User: The target is a DUF2283 domain-containing protein from unclassified Desulfobacteraceae: MNNHPVYSHDRKGDILYISFSPGEKEKTAVKLTYDILLRFNRAEKRAIGITILNYSDMIKITERRQQNYYIPLDGLDDLEPDWQEDVIETLKRPPANYEVEFAVDNVMGPSVRFEHFDSFLIQEKTQRMAA

The starting nanobody is: EVQLQASGGGLVQAGGSLRLSCAASRSIDDFLRVGWYRQAPGKQRELVASIIDDDITHYPDSVKGRFAISRDNAENTVYLQMNSLKPEDTAVYYCNTITYDLEHFWGQGTQVTVSS

Computed backbone of the complex, before any changes:
Amino acid sequence: MNNHPVYSHDRKGDILYISFSPGEKEKTAVKLTYDILLRFNRAEKRAIGITILNYSDMIKITERRQQNYYIPLDGLDDLEPDWQEDVIETLKRPPANYEVEFAVDNVMGPSVRFEHFDSFLIQEKTQRMAA
Amino acid sequence: EVQLQASGGGLVQAGGSLRLSCAASRSIDDFLRVGWYRQAPGKQRELVASIIDDDITHYPDSVKGRFAISRDNAENTVYLQMNSLKPEDTAVYYCNTITYDLEHFWGQGTQVTVSS
């Protein structure tokens, strides 16, 4: 029972995959944003994985932020209200909440901040420099 | 190990259509995500379509409404339907996948050339 996500970076595709349950096949997926996708077990409100497209752009935003940058979840507007509630609850529970912090911002509305992006990116840069 | 083979490219006039195929050496039921990318001479490889499972799709604005990705599990193949083709769509097209175990695989490309 590892509470830490597993990361997989496709550099050619500029995609970061975050898995909370590697190998688990789950068909339920929603767009949190145009570039961020959540896979989850809706009945259990349990996140399975997060896919981040255009990852390099996301990292540029993160590197410029001052630790509290939140990404508005524009994709929720496309969901029926009961689906919105289930997605939000999923993001607020383990295992997702080990990676994301959900908040409702007065200006942007429902939003998330990713807790460990910088740690993964720093590790990648260190490995390249050492080689 | 997964081997992917992109095919279906060719020469087509502007306004025409092509359908690309990405055939896999094992069941595509193991694939979390399949993506189609293209690379024109002197340019970076760019995403043109992706599909997660059977129904969550993503397209950049440059091809939205003209390209459609689909999966056919019975044929063990992923398709990219390209309509209303333009000369700027000329590129080598590649498919890639990630499995549910987070293994990444890329196929060899197929050339698409759109003449005016």

Where do they meet?

Reply: The nanobody covers target strands bearing Ser8, Asp10, Tyr17, Leu37 and Arg39, plus loops containing Lys12, Gly23, Lys25 and Lys27. Numbering is sequential along each chain, not by an antibody scheme. All structures and binding changes here are predicted, not measured.

User: What does N96R + L102F do?

Reply: Predicted binding is reduced. In the starting CDR3, Asn96 hydrogen-bonds to target Asp10, while Leu102 lies against target Ser8 and Ser19. Both replacements are bulkier and may crowd the strands, but the variant cannot be placed reliably, so its contacts are unknown.

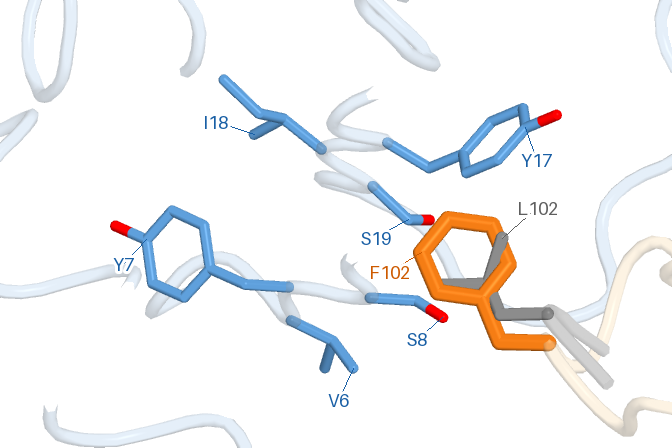
L102F near target Ser8, Tyr17 and Ser19, with the old side chain gray, the new one orange and target residues blue. Each close-up shows one of several predicted models, with close polar atoms joined by dashes; only those that persist from model to model count as bonds in the text.

User: And D30N + I52V + D54E?

Reply: This also reduces predicted binding relative to the start. Binder Asp30 loses the charge that pairs with target Lys25, Ile52 is shortened where it meets target Leu37, and Asp54 is lengthened near target Lys27. No dependable arrangement emerges to show which matters.

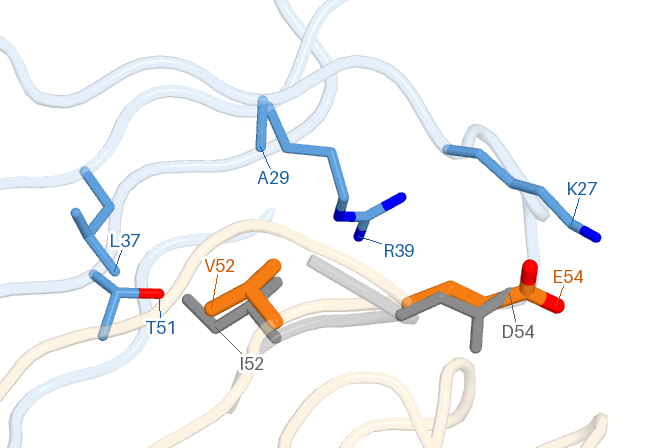
I52V and D54E with target Lys27, Leu37 and Arg39.

User: What about D53L + Y100F?

Reply: Predicted binding is greatly improved, making this the best design so far. In CDR2, Leu53 trades a salt bridge with target Lys27 for packing against Lys27 and Arg39, whose long side chains offer nonpolar surface below their charged tips. In CDR3, Phe100 keeps the backbone hydrogen bond to target Gly23 and contact with Lys25 and Arg39, and adds Glu24. Better packing may explain the gain, though neither mutation is tested alone. Both carry forward.

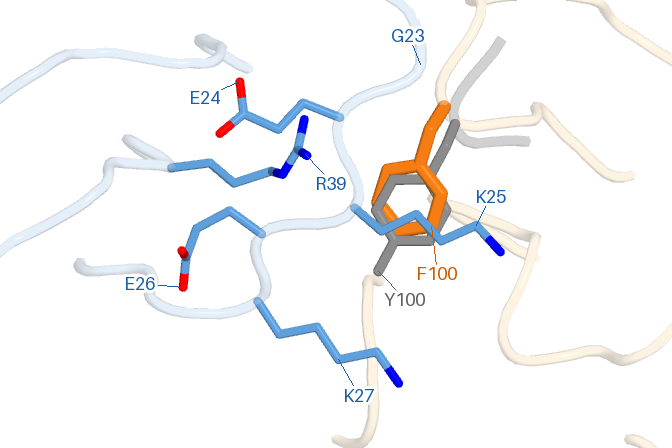
Y100F beside target Gly23, Glu24, Lys25 and Arg39.

User: On that design, how does D30I + I98F + H104F fare?

Reply: It reduces predicted binding. Binder Ile30 gives up the salt bridge to target Lys25, and Phe104 rests against target Asp10 instead of hydrogen-bonding to Ser8. Binder Phe98 reaches target Ser8 as well as Tyr17, which apparently does not repay the lost polar contacts.

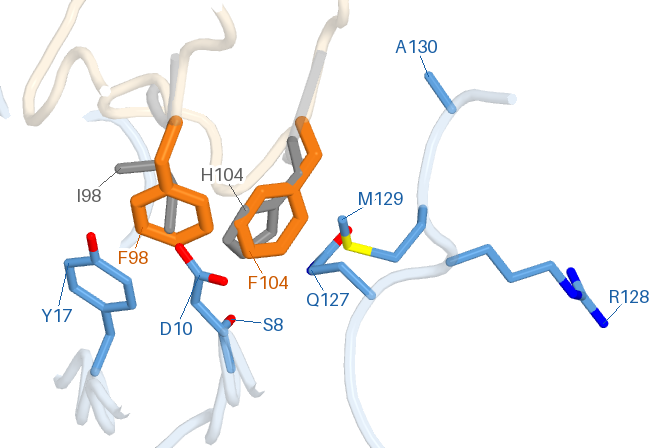
H104F and I98F with target Ser8, Asp10 and Tyr17.

User: What happens with D29T + F100L?

Reply: Predicted binding is sharply reduced. Binder Asp29 can no longer form its salt bridge with target Lys27, and position 100 loses the ring that lies along the target's Gly23 loop. Either could matter, but the new geometry is uncertain.

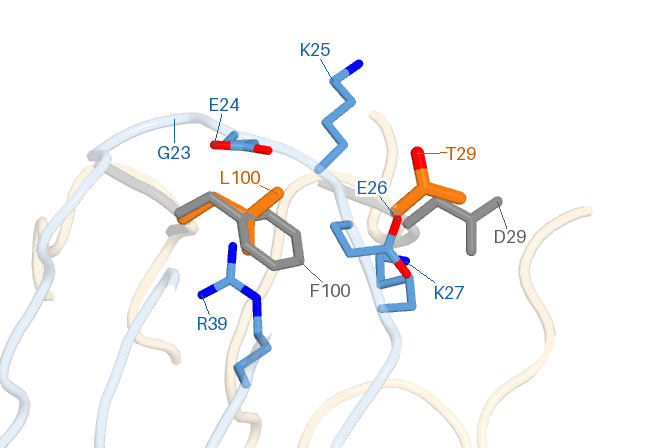
F100L and D29T near target Gly23, Lys25 and Lys27.

User: And L53A + F100H + D101S?

Reply: The result is reduced predicted binding. Binder Ala53 touches target Glu26 instead of Lys27 and Arg39. Binder His100 keeps the backbone bond and adds a hydrogen bond to target Glu26, but also leaves Arg39. Binder Ser101 loses a hydrogen bond to target Gly23, and nearby salt bridges shift or break. Uncovering target Arg39 may be part of the cost.

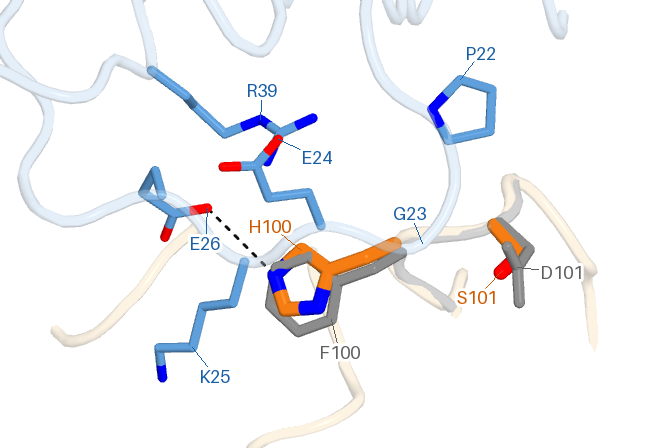
F100H and D101S with target Pro22, Gly23, Glu26 and Arg39.

User: How about D29T + I98W + F100Q?

Reply: Predicted binding is greatly reduced. The binder loses a charged partner for target Lys27 and the ring at 100, while a bulky tryptophan replaces Ile98 against target Tyr17. Without a trustworthy placement, these remain only possible causes.

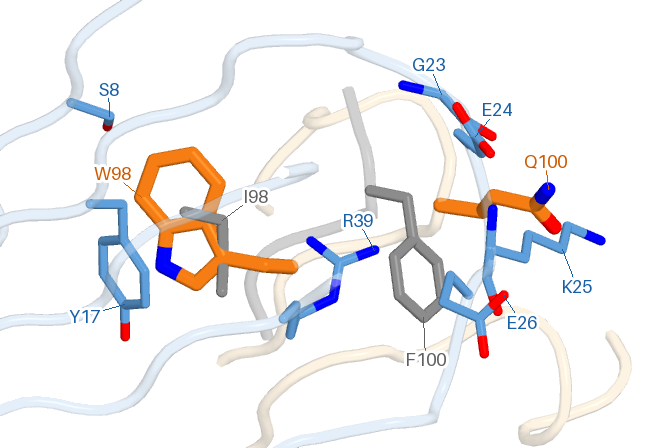
F100Q and I98W, overlaid on the earlier design's pose, with target Tyr17, Gly23 and Arg39.

User: What does S50T + N96G + L102N give?

Reply: A large reduction in predicted binding. Binder Leu102 spans target Val6, Tyr7, Ser8, Tyr17 and Ser19, whereas the polar Asn102 reaches only Ser8. Binder positions 50 and 96 have little target contact before or after, so lost packing is a plausible cause, although glycine could also loosen CDR3.

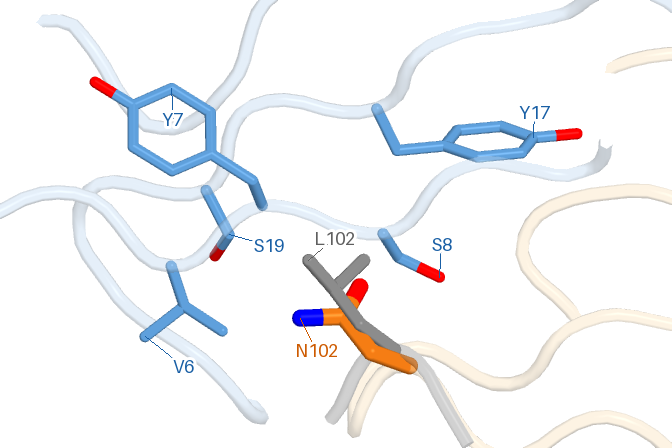
L102N with target Val6, Tyr7, Ser8, Tyr17 and Ser19.

User: And D29E + L32F + F100N?

Reply: Here too, predicted binding is strongly reduced. Binder Glu29 keeps its charge, but Phe32 adds bulk where leucine meets target Tyr17 and Arg39, and Asn100 offers the target loop less surface than a ring. The modelled complex is too uncertain to assign new contacts.

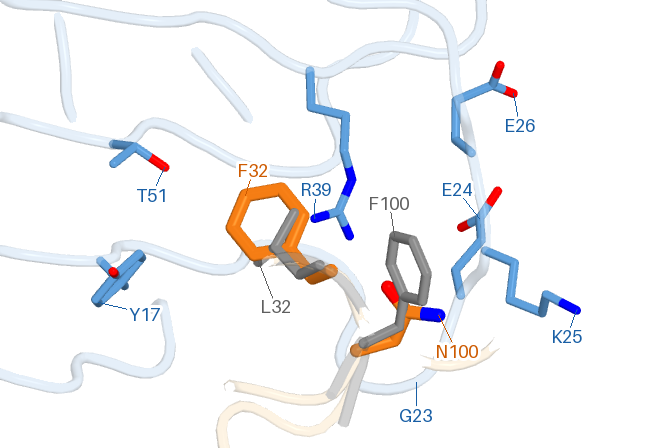
F100N and L32F near target Tyr17, Lys25 and Arg39.

User: What comes of L32Y + I98T?

Reply: Predicted binding is much reduced. Both residues gain hydrogen bonds, binder Tyr32 to target Thr51 and binder Thr98 to target Tyr17. However, binder Arg33 loses its bonds to target Asp10 and Tyr17, and binder Asp29 its salt bridge to target Lys27. New hydrogen bonds may not compensate for disturbing neighbors and removing polar groups from water.

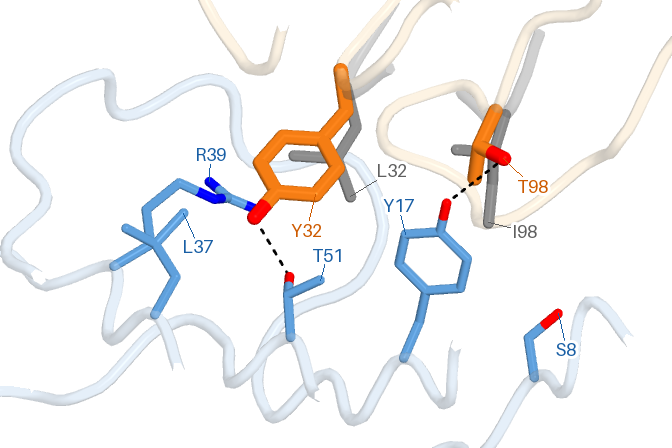
L32Y and I98T with target Tyr17, Arg39 and Thr51.

User: How does R33N + I52L + F100Y compare?

Reply: Predicted binding is essentially unchanged, so the D53L + Y100F design stays. Binder Asn33 still hydrogen-bonds to target Tyr17 but loses the Asp10 salt bridge, and Leu52 only grazes target Leu37. Binder Tyr100 makes the same contacts as phenylalanine, suggesting that either ring fits.

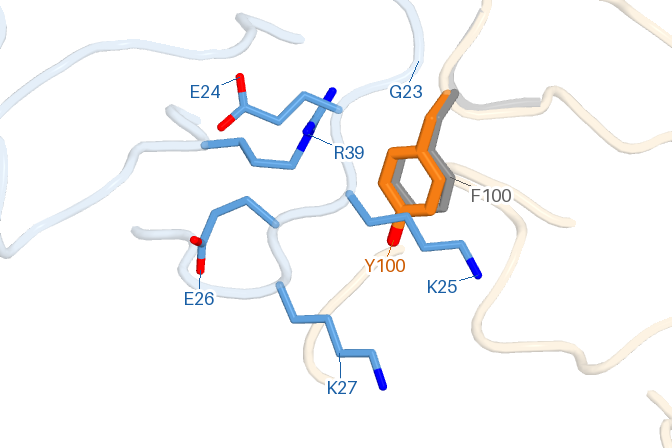
F100Y beside target Gly23, Glu24, Lys25 and Arg39.

User: What about L53V + I56N + I98R?

Reply: These mutations greatly reduce predicted binding. Binder Val53 and Asn56 keep their predecessors' partners. Binder Arg98 stays on target Tyr17 and hydrogen-bonds to Ser8, while binder His104 loses its own bond to that serine. These modest shifts do not explain so large a drop.

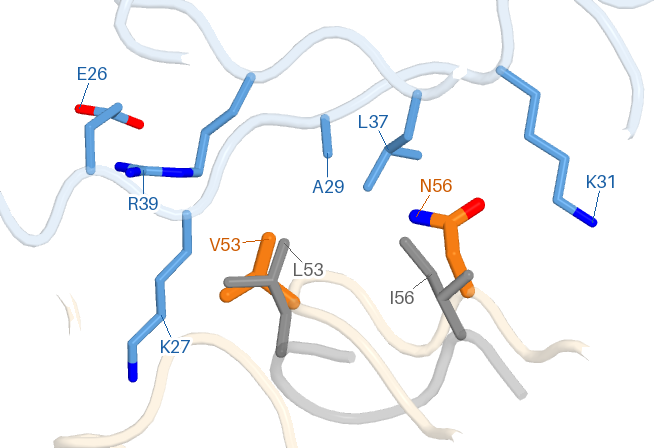
L53V and I56N with target Lys27, Leu37 and Arg39.

User: And D29I + N96G + H104W?

Reply: Predicted binding is heavily reduced. The variant removes binder Asp29, which pairs with target Lys27, and His104, which hydrogen-bonds to target Ser8, while glycine may make CDR3 more flexible. Where the new residues sit is unresolved.

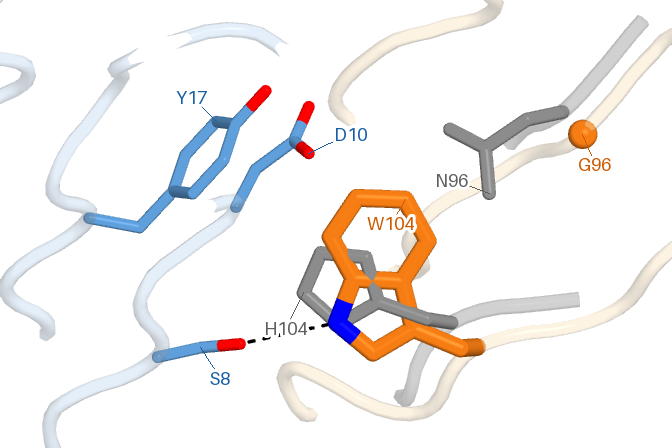
H104W and N96G near target Ser8, Asp10 and Tyr17.

User: What is the effect of L32W + R33W + S50M?

Reply: Predicted binding is reduced by a wide margin. Binder Trp32 still meets target Tyr17 and Arg39, but Trp33 abandons target Asp10 and Tyr17 to join binder Met50 on target Ile15. CDR3 loses contacts with target Ser8, Tyr17 and Gly23, suggesting that the added bulk displaces it.

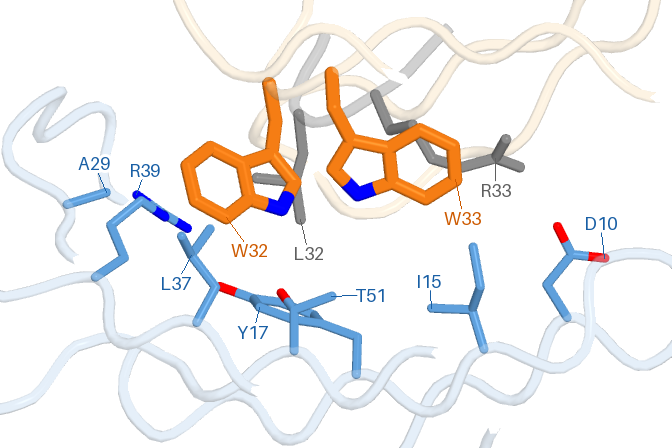
L32W and R33W with target Asp10, Ile15, Tyr17 and Arg39.

User: How about D30I + R33L + F100L?

Reply: That greatly reduces predicted binding. Binder Ile30 and Leu33 forfeit salt bridges to target Lys25 and Asp10, with Leu33 moving to target Ile15. Binder Leu100 touches only target Lys25 and loses the Gly23 backbone bond, so a ring may help hold that backbone in place.

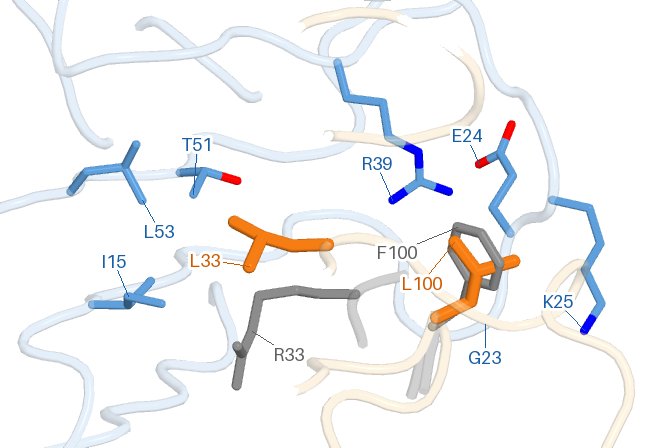
F100L and R33L near target Ile15, Gly23 and Lys25.

User: And I52T + I56P?

Reply: Predicted binding is steeply reduced. Both CDR2 isoleucines rest on target Leu37. Threonine is more polar and proline restricts the backbone, which could spoil this nonpolar patch, though there is no reliable structure to confirm it.

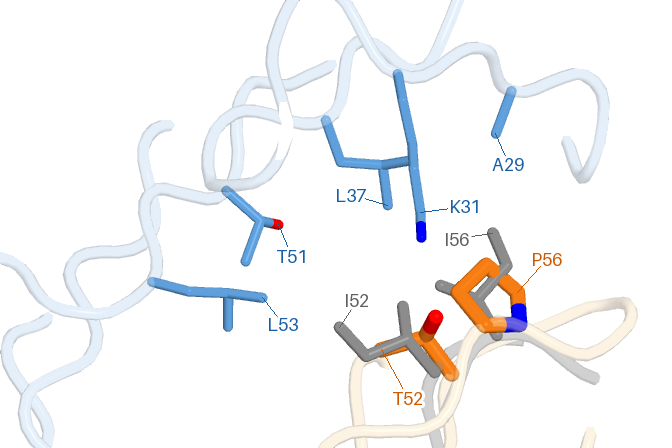
I52T and I56P, overlaid on the earlier design's pose, with target Ala29, Lys31 and Leu37.

User: What does I28L + I56F + D101E do?

Reply: It improves predicted binding, and all three mutations join the best design so far. Binder Phe56 extends from target Leu37 onto Ala29 and Lys31. Binder Glu101 touches target Gly23 without the earlier hydrogen bond, and position 28 has no lasting contact either way. The ring's wider coverage is a plausible reason, but it is not isolated.

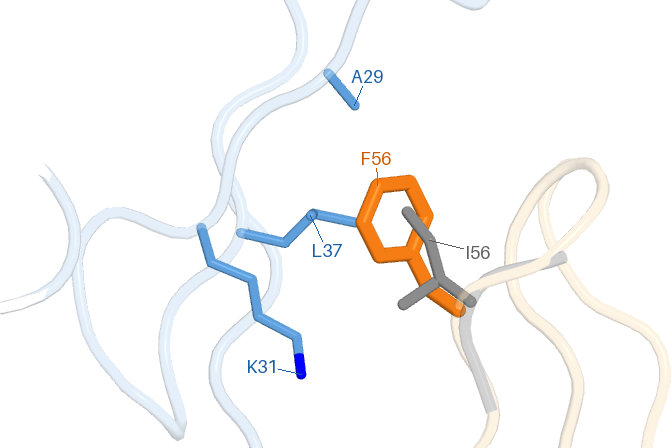
I56F with target Ala29, Lys31 and Leu37.

User: And R33A + V34M + H104E on that design?

Reply: Predicted binding is improved, and these mutations are kept. The contacts do not explain why. Binder Ala33 lies against target Tyr17 without arginine's bonds to Asp10 and Tyr17. Binder Met34, like valine, makes no stable target contact, and Glu104 loses the hydrogen bond to target Ser8 while sitting near the similarly charged Asp10.

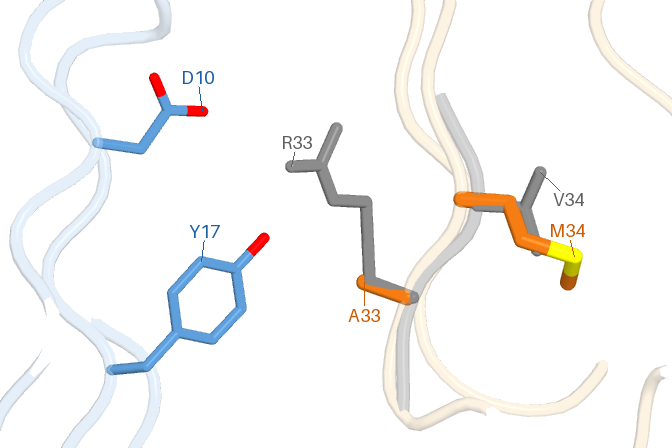
R33A and V34M with target Asp10 and Tyr17.

User: Which design is best overall?

Reply: The one carrying I28L + R33A + V34M + D53L + I56F + Y100F + D101E + H104E, with a confidently modelled interface and greatly improved predicted binding over the start: EVQLQASGGGLVQAGGSLRLSCAASRSLDDFLAMGWYRQAPGKQRELVASIILDDFTHYPDSVKGRFAISRDNAENTVYLQMNSLKPEDTAVYYCNTITFELEEFWGQGTQVTVSS

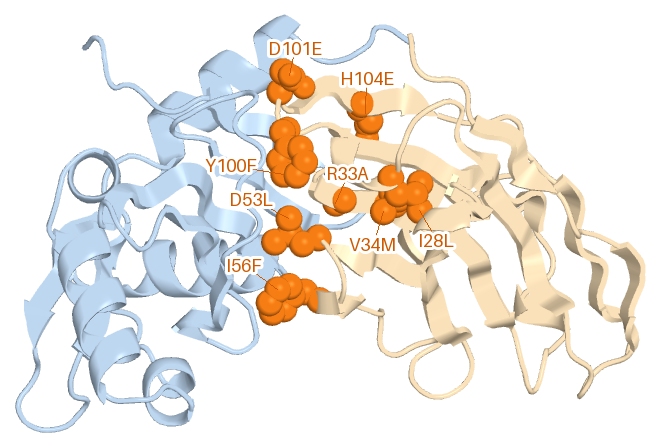
The whole final complex, with the target pale blue, the binder pale orange and side chains that differ from the start as orange spheres.

User: What does this target want from a binder?

Reply: The predictions favor nonpolar packing flanked by acidic residues, though mutations come in groups, so each preference is an inference.

In CDR3, they favor phenylalanine or tyrosine at 100 along the target's Gly23 loop and Arg39, and Leu102 across the strands around target Ser8. Binder Leu32 and Ile98 suit target Tyr17. In CDR2, Leu53 covers target Lys27 and Arg39, while Ile52 and Phe56 cover the patch around target Leu37. Binder Asp29, Asp30 and Asp54 supply negative charges for target Lys25 and Lys27. The polar bonds of binder Arg33 and His104 appear dispensable.

On the binder, the predictions argue against removing the charges at 29 and 30, enlarging Leu32, placing bulky or polar residues at 98 or 102, making the CDR2 patch polar, or replacing the ring at 100 with an aliphatic or amide side chain.